The surface this nanobody covers on its target, a bAvd-like domain-containing protein from the Parcubacteria group, is almost entirely helical. A tryptophan and several alanines form a nonpolar patch, accompanied by acidic, basic and neutral polar side chains. All structures and binding outcomes here are computational predictions, not experimental measurements.

Target sequence: MYDLLKDVHVARRTFAKTEKYALGEKLENALLDVLLSILEAGRERHEWKVAAIEAALRNLEKARILIRLAWDTQQIHERRMSEWQAAGDKIGRMLGGWRKAS

Starting nanobody: QVQLVESGGGSVQAGGSLRLSCAASGSSFDLIIVGWYRQAPGKQRELVAAINDDDITNYADFVKGRFTISRDNAKNTVYLQMNSLKPEDTAVYYCKAFVDSRDGVVRDGVYWGQGTQVTVSS

The two are predicted to dock like this:
Amino acid sequence: MYDLLKDVHVARRTFAKTEKYALGEKLENALLDVLLSILEAGRERHEWKVAAIEAALRNLEKARILIRLAWDTQQIHERRMSEWQAAGDKIGRMLGGWRKAS
Amino acid sequence: QVQLVESGGGSVQAGGSLRLSCAASGSSFDLIIVGWYRQAPGKQRELVAAINDDDITNYADFVKGRFTISRDNAKNTVYLQMNSLKPEDTAVYYCKAFVDSRDGVVRDGVYWGQGTQVTVSS
Repeated sequence: MYDLLKDVHVARRTFAKTEKYALGEKLENALLDVLLSILEAGRERHEWKVAAIEAALRNLEKARILIRLAWDTQQIHERRMSEWQAAGDKIGRMLGGWRKAS
Repeated sequence: QVQLVESGGGSVQAGGSLRLSCAASGSSFDLIIVGWYRQAPGKQRELVAAINDDDITNYADFVKGRFTISRDNAKNTVYLQMNSLKPEDTAVYYCKAFVDSRDGVVRDGVYWGQGTQVTVSS
């Protein structure tokens, strides 16, 4: 998760000026919220942990929509969009497994 | 943001009753889980009772049927009815909530109230 946030943070520097502080900021915030929800889930137990994992999954879906939008608006190349979506898929499978085991 | 305000604490004789309230206020949100925790001096904070958005409840073993948690969704308020109170129930009682934002304005996650004192005399 941290590596994806870092890659997005670095790539955001190359967004068009208007999108850097709109789409780029929204995407980075959504990814930060996934990370914070994962950390909260690590600190919580039982139904509180499950609620935190579900919040992480919700913010991840927001981030995946924003990644697609960044590609659709030509802020990232298809290779980068594909790499970021693959990272998101891996994180989503981990969170789904964590929820099931919780 | 979301604020949790506890009320209904105070002093009571052993065998008495108190009703605690936790009122949640703020922008558009849902209470996914609400619980009561307590902390006596020199002890760790411990779960007393919790209720989720399906009205499923969970009680600590020491409650032994003396306390009842309930919620009023119209008022965004959760109650703890405490009966047959004992001196060992003396503590600061805290409300804890897991909040989901409806519109993304408030932060999703855990919020705590400031606590209300409950004192049970012999």

Residues are numbered sequentially along each chain, without an antibody numbering scheme. At the start, binder Phe98 in the CDR3 loop lies across target Trp48, Ala51, Ala52 and Ala55. From the same loop, Lys96 pairs with target Glu44, Asp100 pairs with target Arg58, and the Val110 backbone hydrogen-bonds to target Glu40. Ile33 in CDR1 rests against target Glu47 and Trp48. Each round mutates the parent sequence, meaning the best binder so far, and is judged against it.

## Round 1: CDR3

Phe98Trp/Val110Gln is expected to reduce affinity. The mutations enlarge the ring on the target's nonpolar patch and put a longer, polar side chain beside target Glu40. The variant cannot be placed reliably on the target, so its contacts are unknown and neither mutation can be singled out.

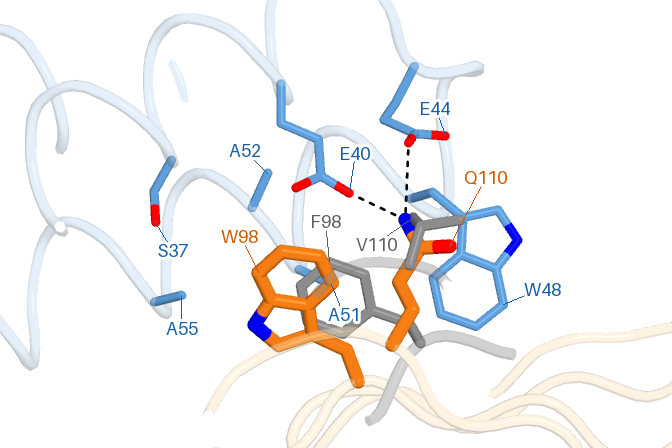
Phe98Trp/Val110Gln near target Glu40, Trp48 and Ala55, with old side chains gray, new ones orange and target residues blue. Each close-up shows one of several predicted models, with close polar atoms joined by dashes; some don't hold up in repeat predictions, and the text doesn't count them.

## Round 2: CDR3

The calculation disfavors Phe98Val/Gly109Met. Valine is probably too short to span target Trp48 and the alanines as phenylalanine does, while methionine adds bulk where glycine only grazes target Glu40. No dependable complex emerges to test either explanation.

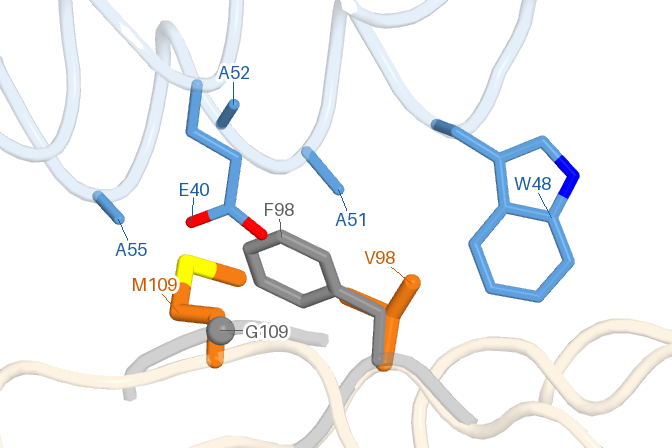
Phe98Val/Gly109Met overlaid on the parent's pose, with target Glu40, Trp48 and nearby alanines.

## Round 3: CDR1 and CDR3

Gly35Met/Lys96Phe is predicted to be harmful. In the parent sequence, Lys96 both forms a salt bridge with target Glu44 and leans on target Trp48, which binder Gly35 just reaches. Phenylalanine cannot supply the charge, and methionine may crowd the tryptophan, although the variant's binding mode is unresolved.

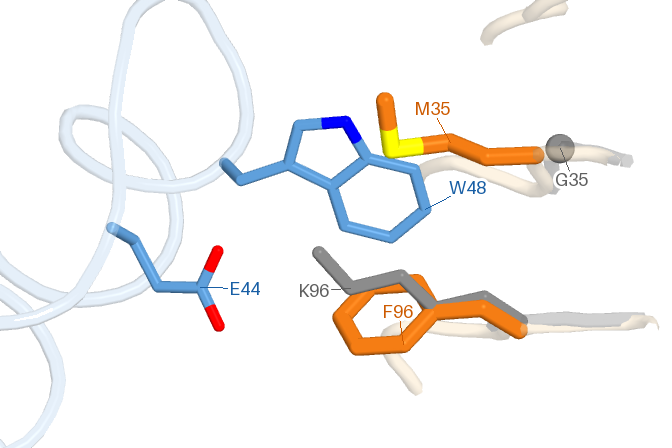
Gly35Met/Lys96Phe overlaid on the parent's pose, beside target Glu44 and Trp48.

## Round 4: CDR3

With Ala97Met/Asp100Glu, the nanobody is predicted to bind better. Glu100 keeps the salt bridge to target Arg58 and also packs against that residue, plausibly because of its extra methylene group. Binder position 97 has only marginal contact with target Trp48 before and after, while binder Val110 gains contact with target Glu44. Both mutations enter the parent sequence, their separate contributions unknown.

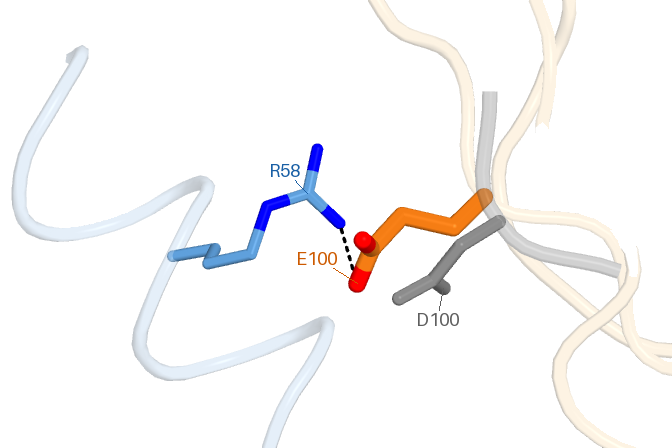
Asp100Glu beside target Arg58.

## Round 5: CDR3

Lys96Met/Arg107Tyr is expected to hurt. It removes the positive charges that pair with target Glu44 and Glu40, respectively. Methionine resembles the hydrocarbon stem of lysine, so lost charge pairing is a reasonable explanation, but there is no trustworthy model of the new contacts.

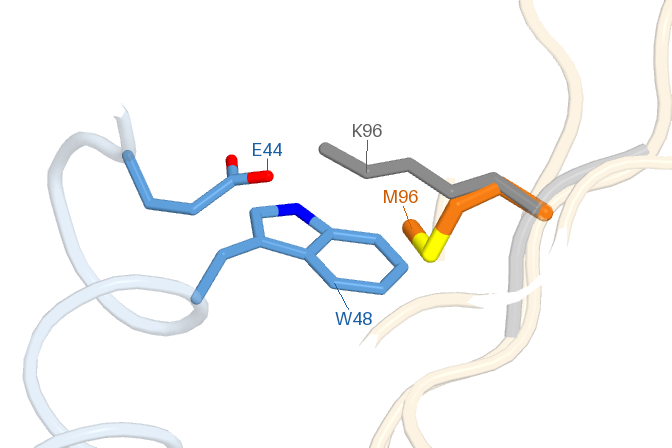
Lys96Met overlaid on the parent's pose, with target Glu44 and Trp48.

## Round 6: CDR3

Asp108Thr is expected to enhance affinity greatly. The aspartate forms a salt bridge with target Arg58 and a hydrogen bond with target Asn59. Threonine instead sits against target Asp33 and hydrogen-bonds to it, while binder Phe98 loses contact with target Ala51.

A hydroxyl can donate a hydrogen bond to a carboxylate that aspartate would repel, and binder Glu100 already provides a partner for target Arg58. This may be why giving up a salt bridge pays here. Thr108 is carried forward.

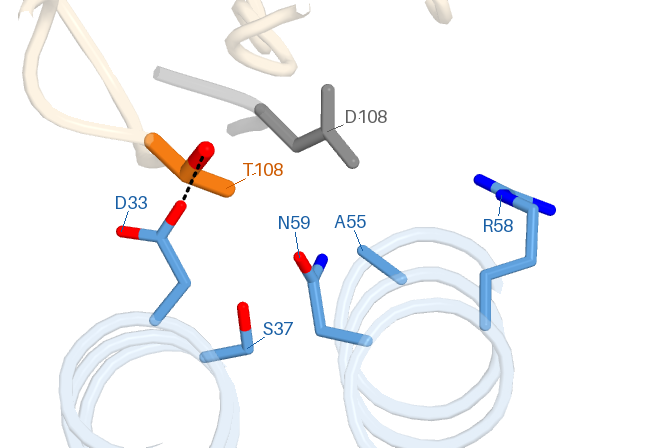
Asp108Thr among target Asp33, Ser37, Arg58 and Asn59.

## Round 7: CDR3

Gly104Arg is disfavored by the calculation. Glycine lightly brushes target Asn29 and Asp33, whereas arginine settles against target Asn29 and Leu32. Farther along the loop, Val110 loses contact with target Glu44. The added packing may come at the cost of a loop shape that glycine permits.

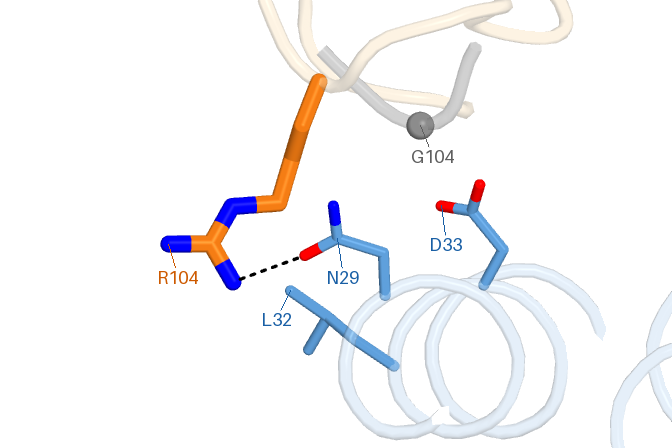
Gly104Arg near target Asn29, Leu32 and Asp33.

## Round 8: CDR1 and CDR3

The Ile33Pro/Asp103Ser variant is predicted to bind far worse. Binder Ile33 now covers target Glu47, Trp48 and Ala51, while Asp103 scarcely meets target Asn29. Proline would shrink the nonpolar contact and constrain the backbone, making it a plausible cause, but the mutations are not separated and the bound orientation is uncertain.

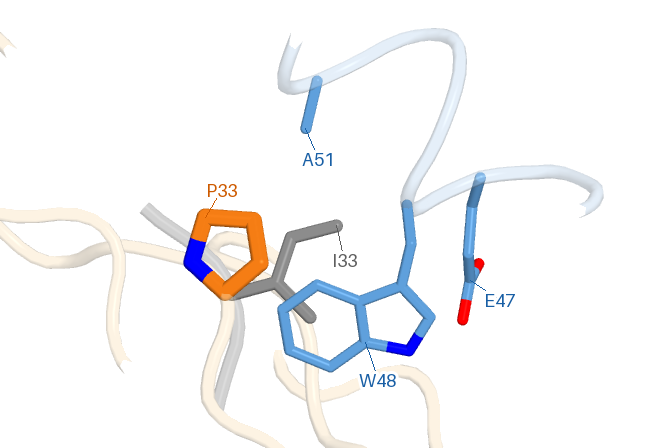
Ile33Pro with target Glu47, Trp48 and Ala51.

## Round 9: CDR1 and CDR2

Gly35Phe/Asn58Pro is expected to reduce affinity sharply. Proline removes the amide through which binder Asn58 can hydrogen-bond to target Glu47, and phenylalanine introduces a large ring close to target Trp48. Either could disturb the fit, and the calculation finds no convincing placement.

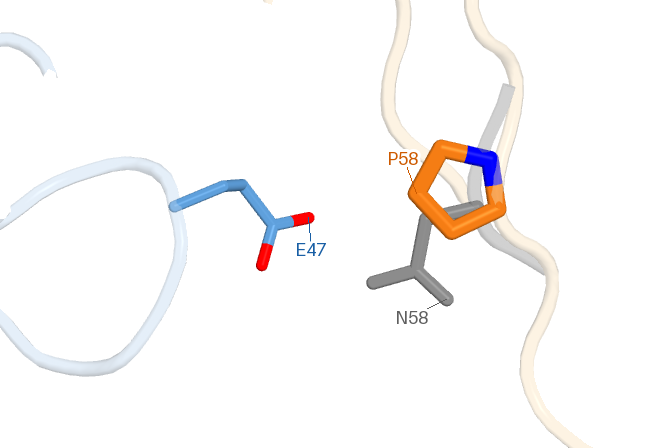
Asn58Pro overlaid on the parent's pose, beside target Glu47.

## Round 10: CDR1

Ile32Glu/Ile33Lys is predicted to be very harmful. Both new residues nevertheless form salt bridges: Glu32, at a previously marginal position, with target Arg58, and Lys33 with target Glu47. The lysine lacks isoleucine's contact with target Ala51, and binder Tyr37 comes away from target Trp48. The ion pairs may not repay the cost of stripping water from the new charges.

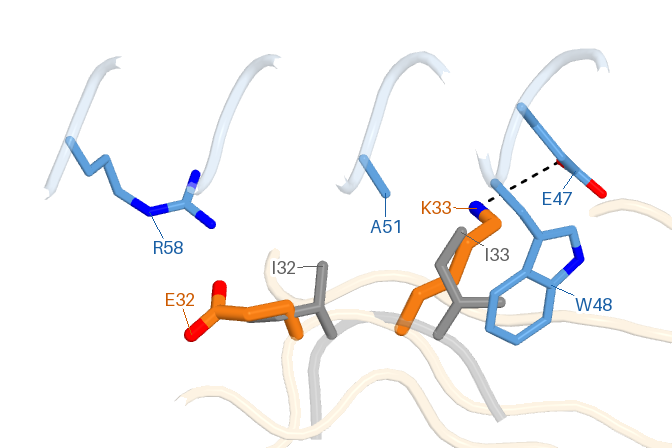
Ile32Glu/Ile33Lys with target Glu47, Trp48, Ala51 and Arg58.

## Round 11: CDR2 and CDR3

The calculation strongly disfavors Asn58Tyr/Val110Ser. Tyrosine replaces a compact hydrogen-bonding partner of target Glu47 with a bulky ring. Serine could retain valine's backbone bond to target Glu40, but offers less surface against Glu40 and Glu44. Without a well-defined complex, these remain possibilities.

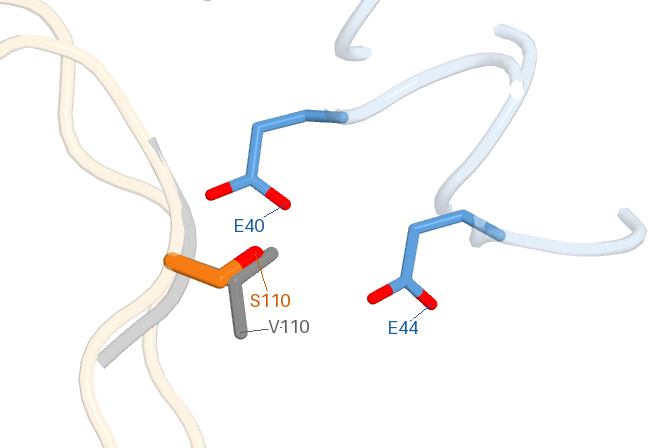
Val110Ser overlaid on the parent's pose, with target Glu40 and Glu44.

## Round 12: CDR1 and CDR3

Ile32Phe/Glu100Met is expected to hurt. Phe32 makes fuller contact with target Ala51 and Arg58 than isoleucine does, and Met100 stays against target Ala55. However, the salt bridge to target Arg58 disappears, and binder Val110 loses its hydrogen bond to target Glu40 and its contact with Glu44. The extra nonpolar packing apparently fails to compensate.

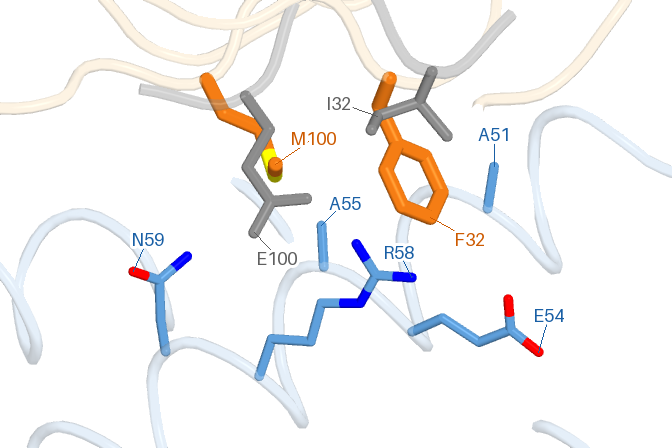
Ile32Phe/Glu100Met near target Ala51, Ala55 and Arg58.

## Round 13: CDR1

With Ile33Trp alone, the nanobody is predicted to bind far worse. Isoleucine fits against target Glu47, Trp48 and Ala51, whereas the tryptophan variant has no reliably modelled position. Alongside the proline and lysine variants, this suggests a need for a nonpolar side chain of about isoleucine's size and shape.

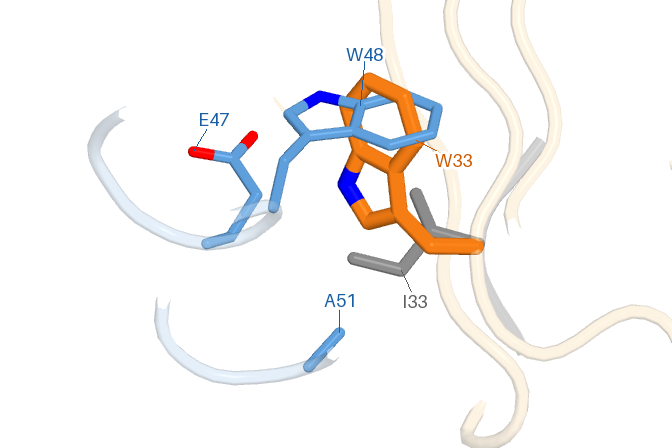
Ile33Trp overlaid on the parent's pose, with target Glu47, Trp48 and Ala51.

## Round 14: CDR3

Phe98Arg/Thr108Ile is strongly disfavored by the calculation. Arg98 stays on target Trp48 but leaves Ala52 and Ala55. It forms a salt bridge with target Glu40 while binder Arg107 and Val110 lose their bonds to that residue, suggesting competition for one carboxylate. Ile108 still touches target Asp33 but has no hydroxyl to bond with it, and binder Tyr37 loses contact with target Trp48.

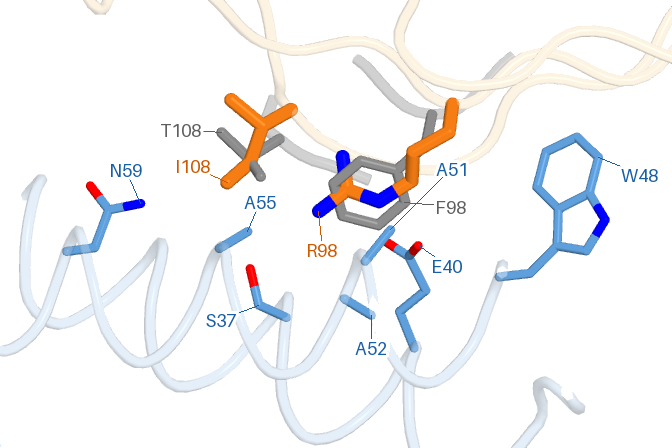
Phe98Arg/Thr108Ile with target Glu40, Trp48, Ala52 and Ala55.

## Round 15: CDR2 and CDR3

Ala50Asn/Val105Ser is expected to help. Asn50 preserves alanine's contact with target Trp48 and adds packing and a hydrogen bond to target Glu47, although binder Tyr37 no longer rests on the tryptophan. Binder position 105 has no consistent target contact in either form. The new amide is the more visible explanation, but an indirect effect of serine cannot be excluded. Both mutations join the parent sequence.

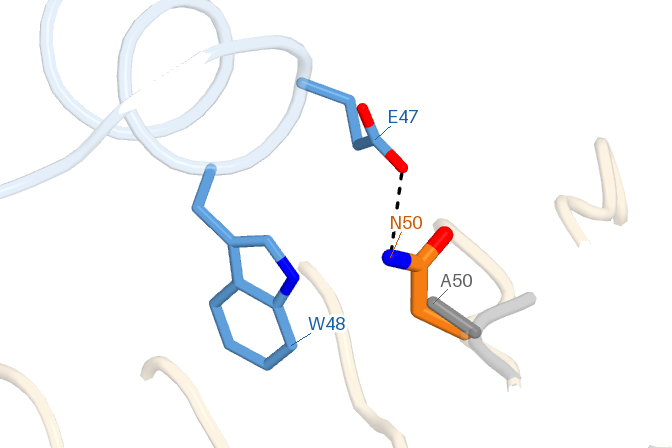
Ala50Asn beside target Glu47 and Trp48.

## Round 16: CDR3

Gly104Ser/Gly109Pro is expected to reduce affinity substantially. Where the glycines hardly engage the target, Ser104 hydrogen-bonds to target Asp33 and Pro109 lies against target Glu40. Elsewhere, binder Arg107 gains a bond to target Asn29, and binder Phe98 trades target Glu40 for Ala51. Binder Glu100 and Asp103 lose hydrogen bonds to target Asn59 and Asn29, respectively. This mixed exchange does not explain so large a penalty, which may reflect strain in the loop.

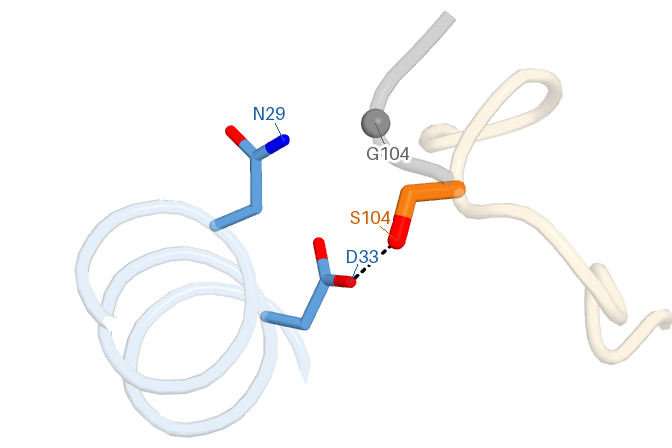
Gly104Ser near target Asn29 and Asp33.

## Round 17: CDR1 and CDR3

Ile32Gln/Gly109Lys is predicted to be highly harmful. The original residues make only glancing contacts, Ile32 with target Ala51 and Arg58 and Gly109 with target Glu40, and the variant's interface cannot be established. Contacts therefore explain little, though replacing Gly109 may disturb the backbone.

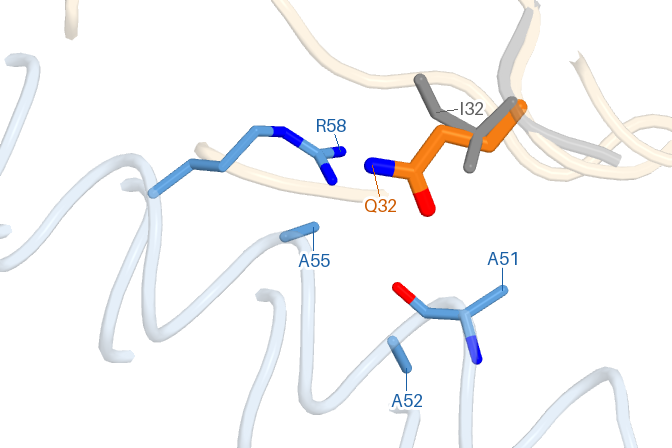
Ile32Gln overlaid on the parent's pose, near target Ala51, Ala55 and Arg58.

## Round 18: CDR2

The Asn58Val variant is predicted to bind worse. Asparagine packs against target Glu47 and hydrogen-bonds to it, whereas valine hardly reaches it. Since the side chains are similar in size and nothing else is mutated, the loss of the polar contact is the likely cause.

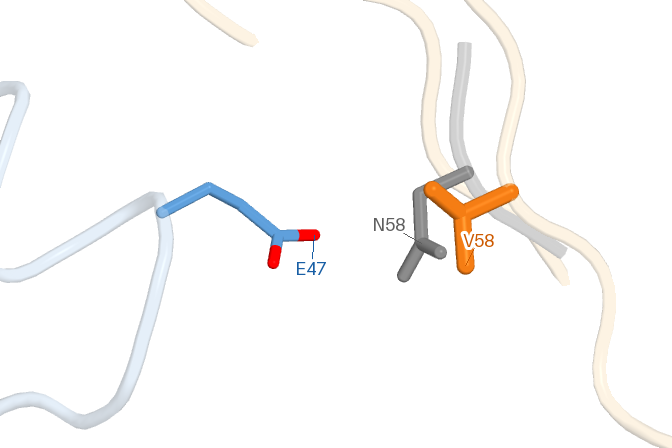
Asn58Val beside target Glu47.

## The resulting design

The best design is the parent sequence established in round 15. It carries Ala50Asn/Ala97Met/Asp100Glu/Val105Ser/Asp108Thr, has a confidently modelled interface, and is predicted to bind far better than the starting nanobody.

Final sequence: QVQLVESGGGSVQAGGSLRLSCAASGSSFDLIIVGWYRQAPGKQRELVANINDDDITNYADFVKGRFTISRDNAKNTVYLQMNSLKPEDTAVYYCKMFVESRDGSVRTGVYWGQGTQVTVSS

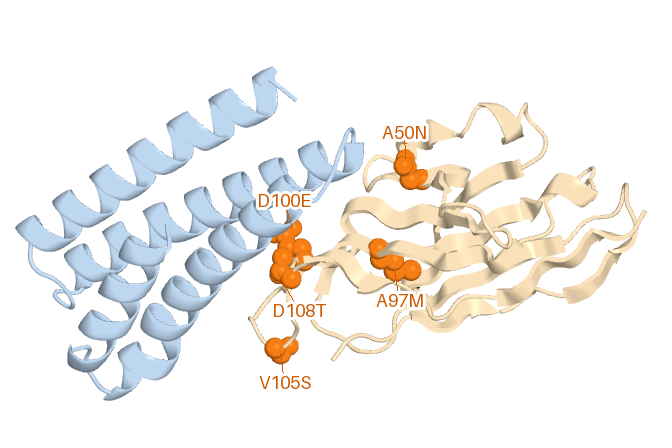
The final complex, with the target pale blue, the binder pale orange and side chains that differ from the start as orange spheres.

## What this target wants from a binder

The predictions favor well-fitted nonpolar side chains over target Trp48 and the neighboring alanines, supplied by binder Ile33 and Phe98. Around them, they favor complementary charges: binder Lys96 for target Glu44, Arg107 for target Glu40, and Glu100 for target Arg58.

Small, neutral hydrogen-bond donors also suit the target's acids in these models. Binder Thr108, facing target Asp33, gives the clearest predicted gain. Binder Asn50 and Asn58 share target Glu47, while the backbones of Val110 and Asp103 bond to target Glu40 and Asn29.

The calculations disfavor variants that resize or add charge to the nonpolar pair, remove the salt bridges at binder positions 96, 100 and 107, or replace binder glycines 35, 104 and 109, although much of this evidence comes from paired mutations. A new salt bridge or extra packing is generally not predicted to help when it displaces contacts that already fit.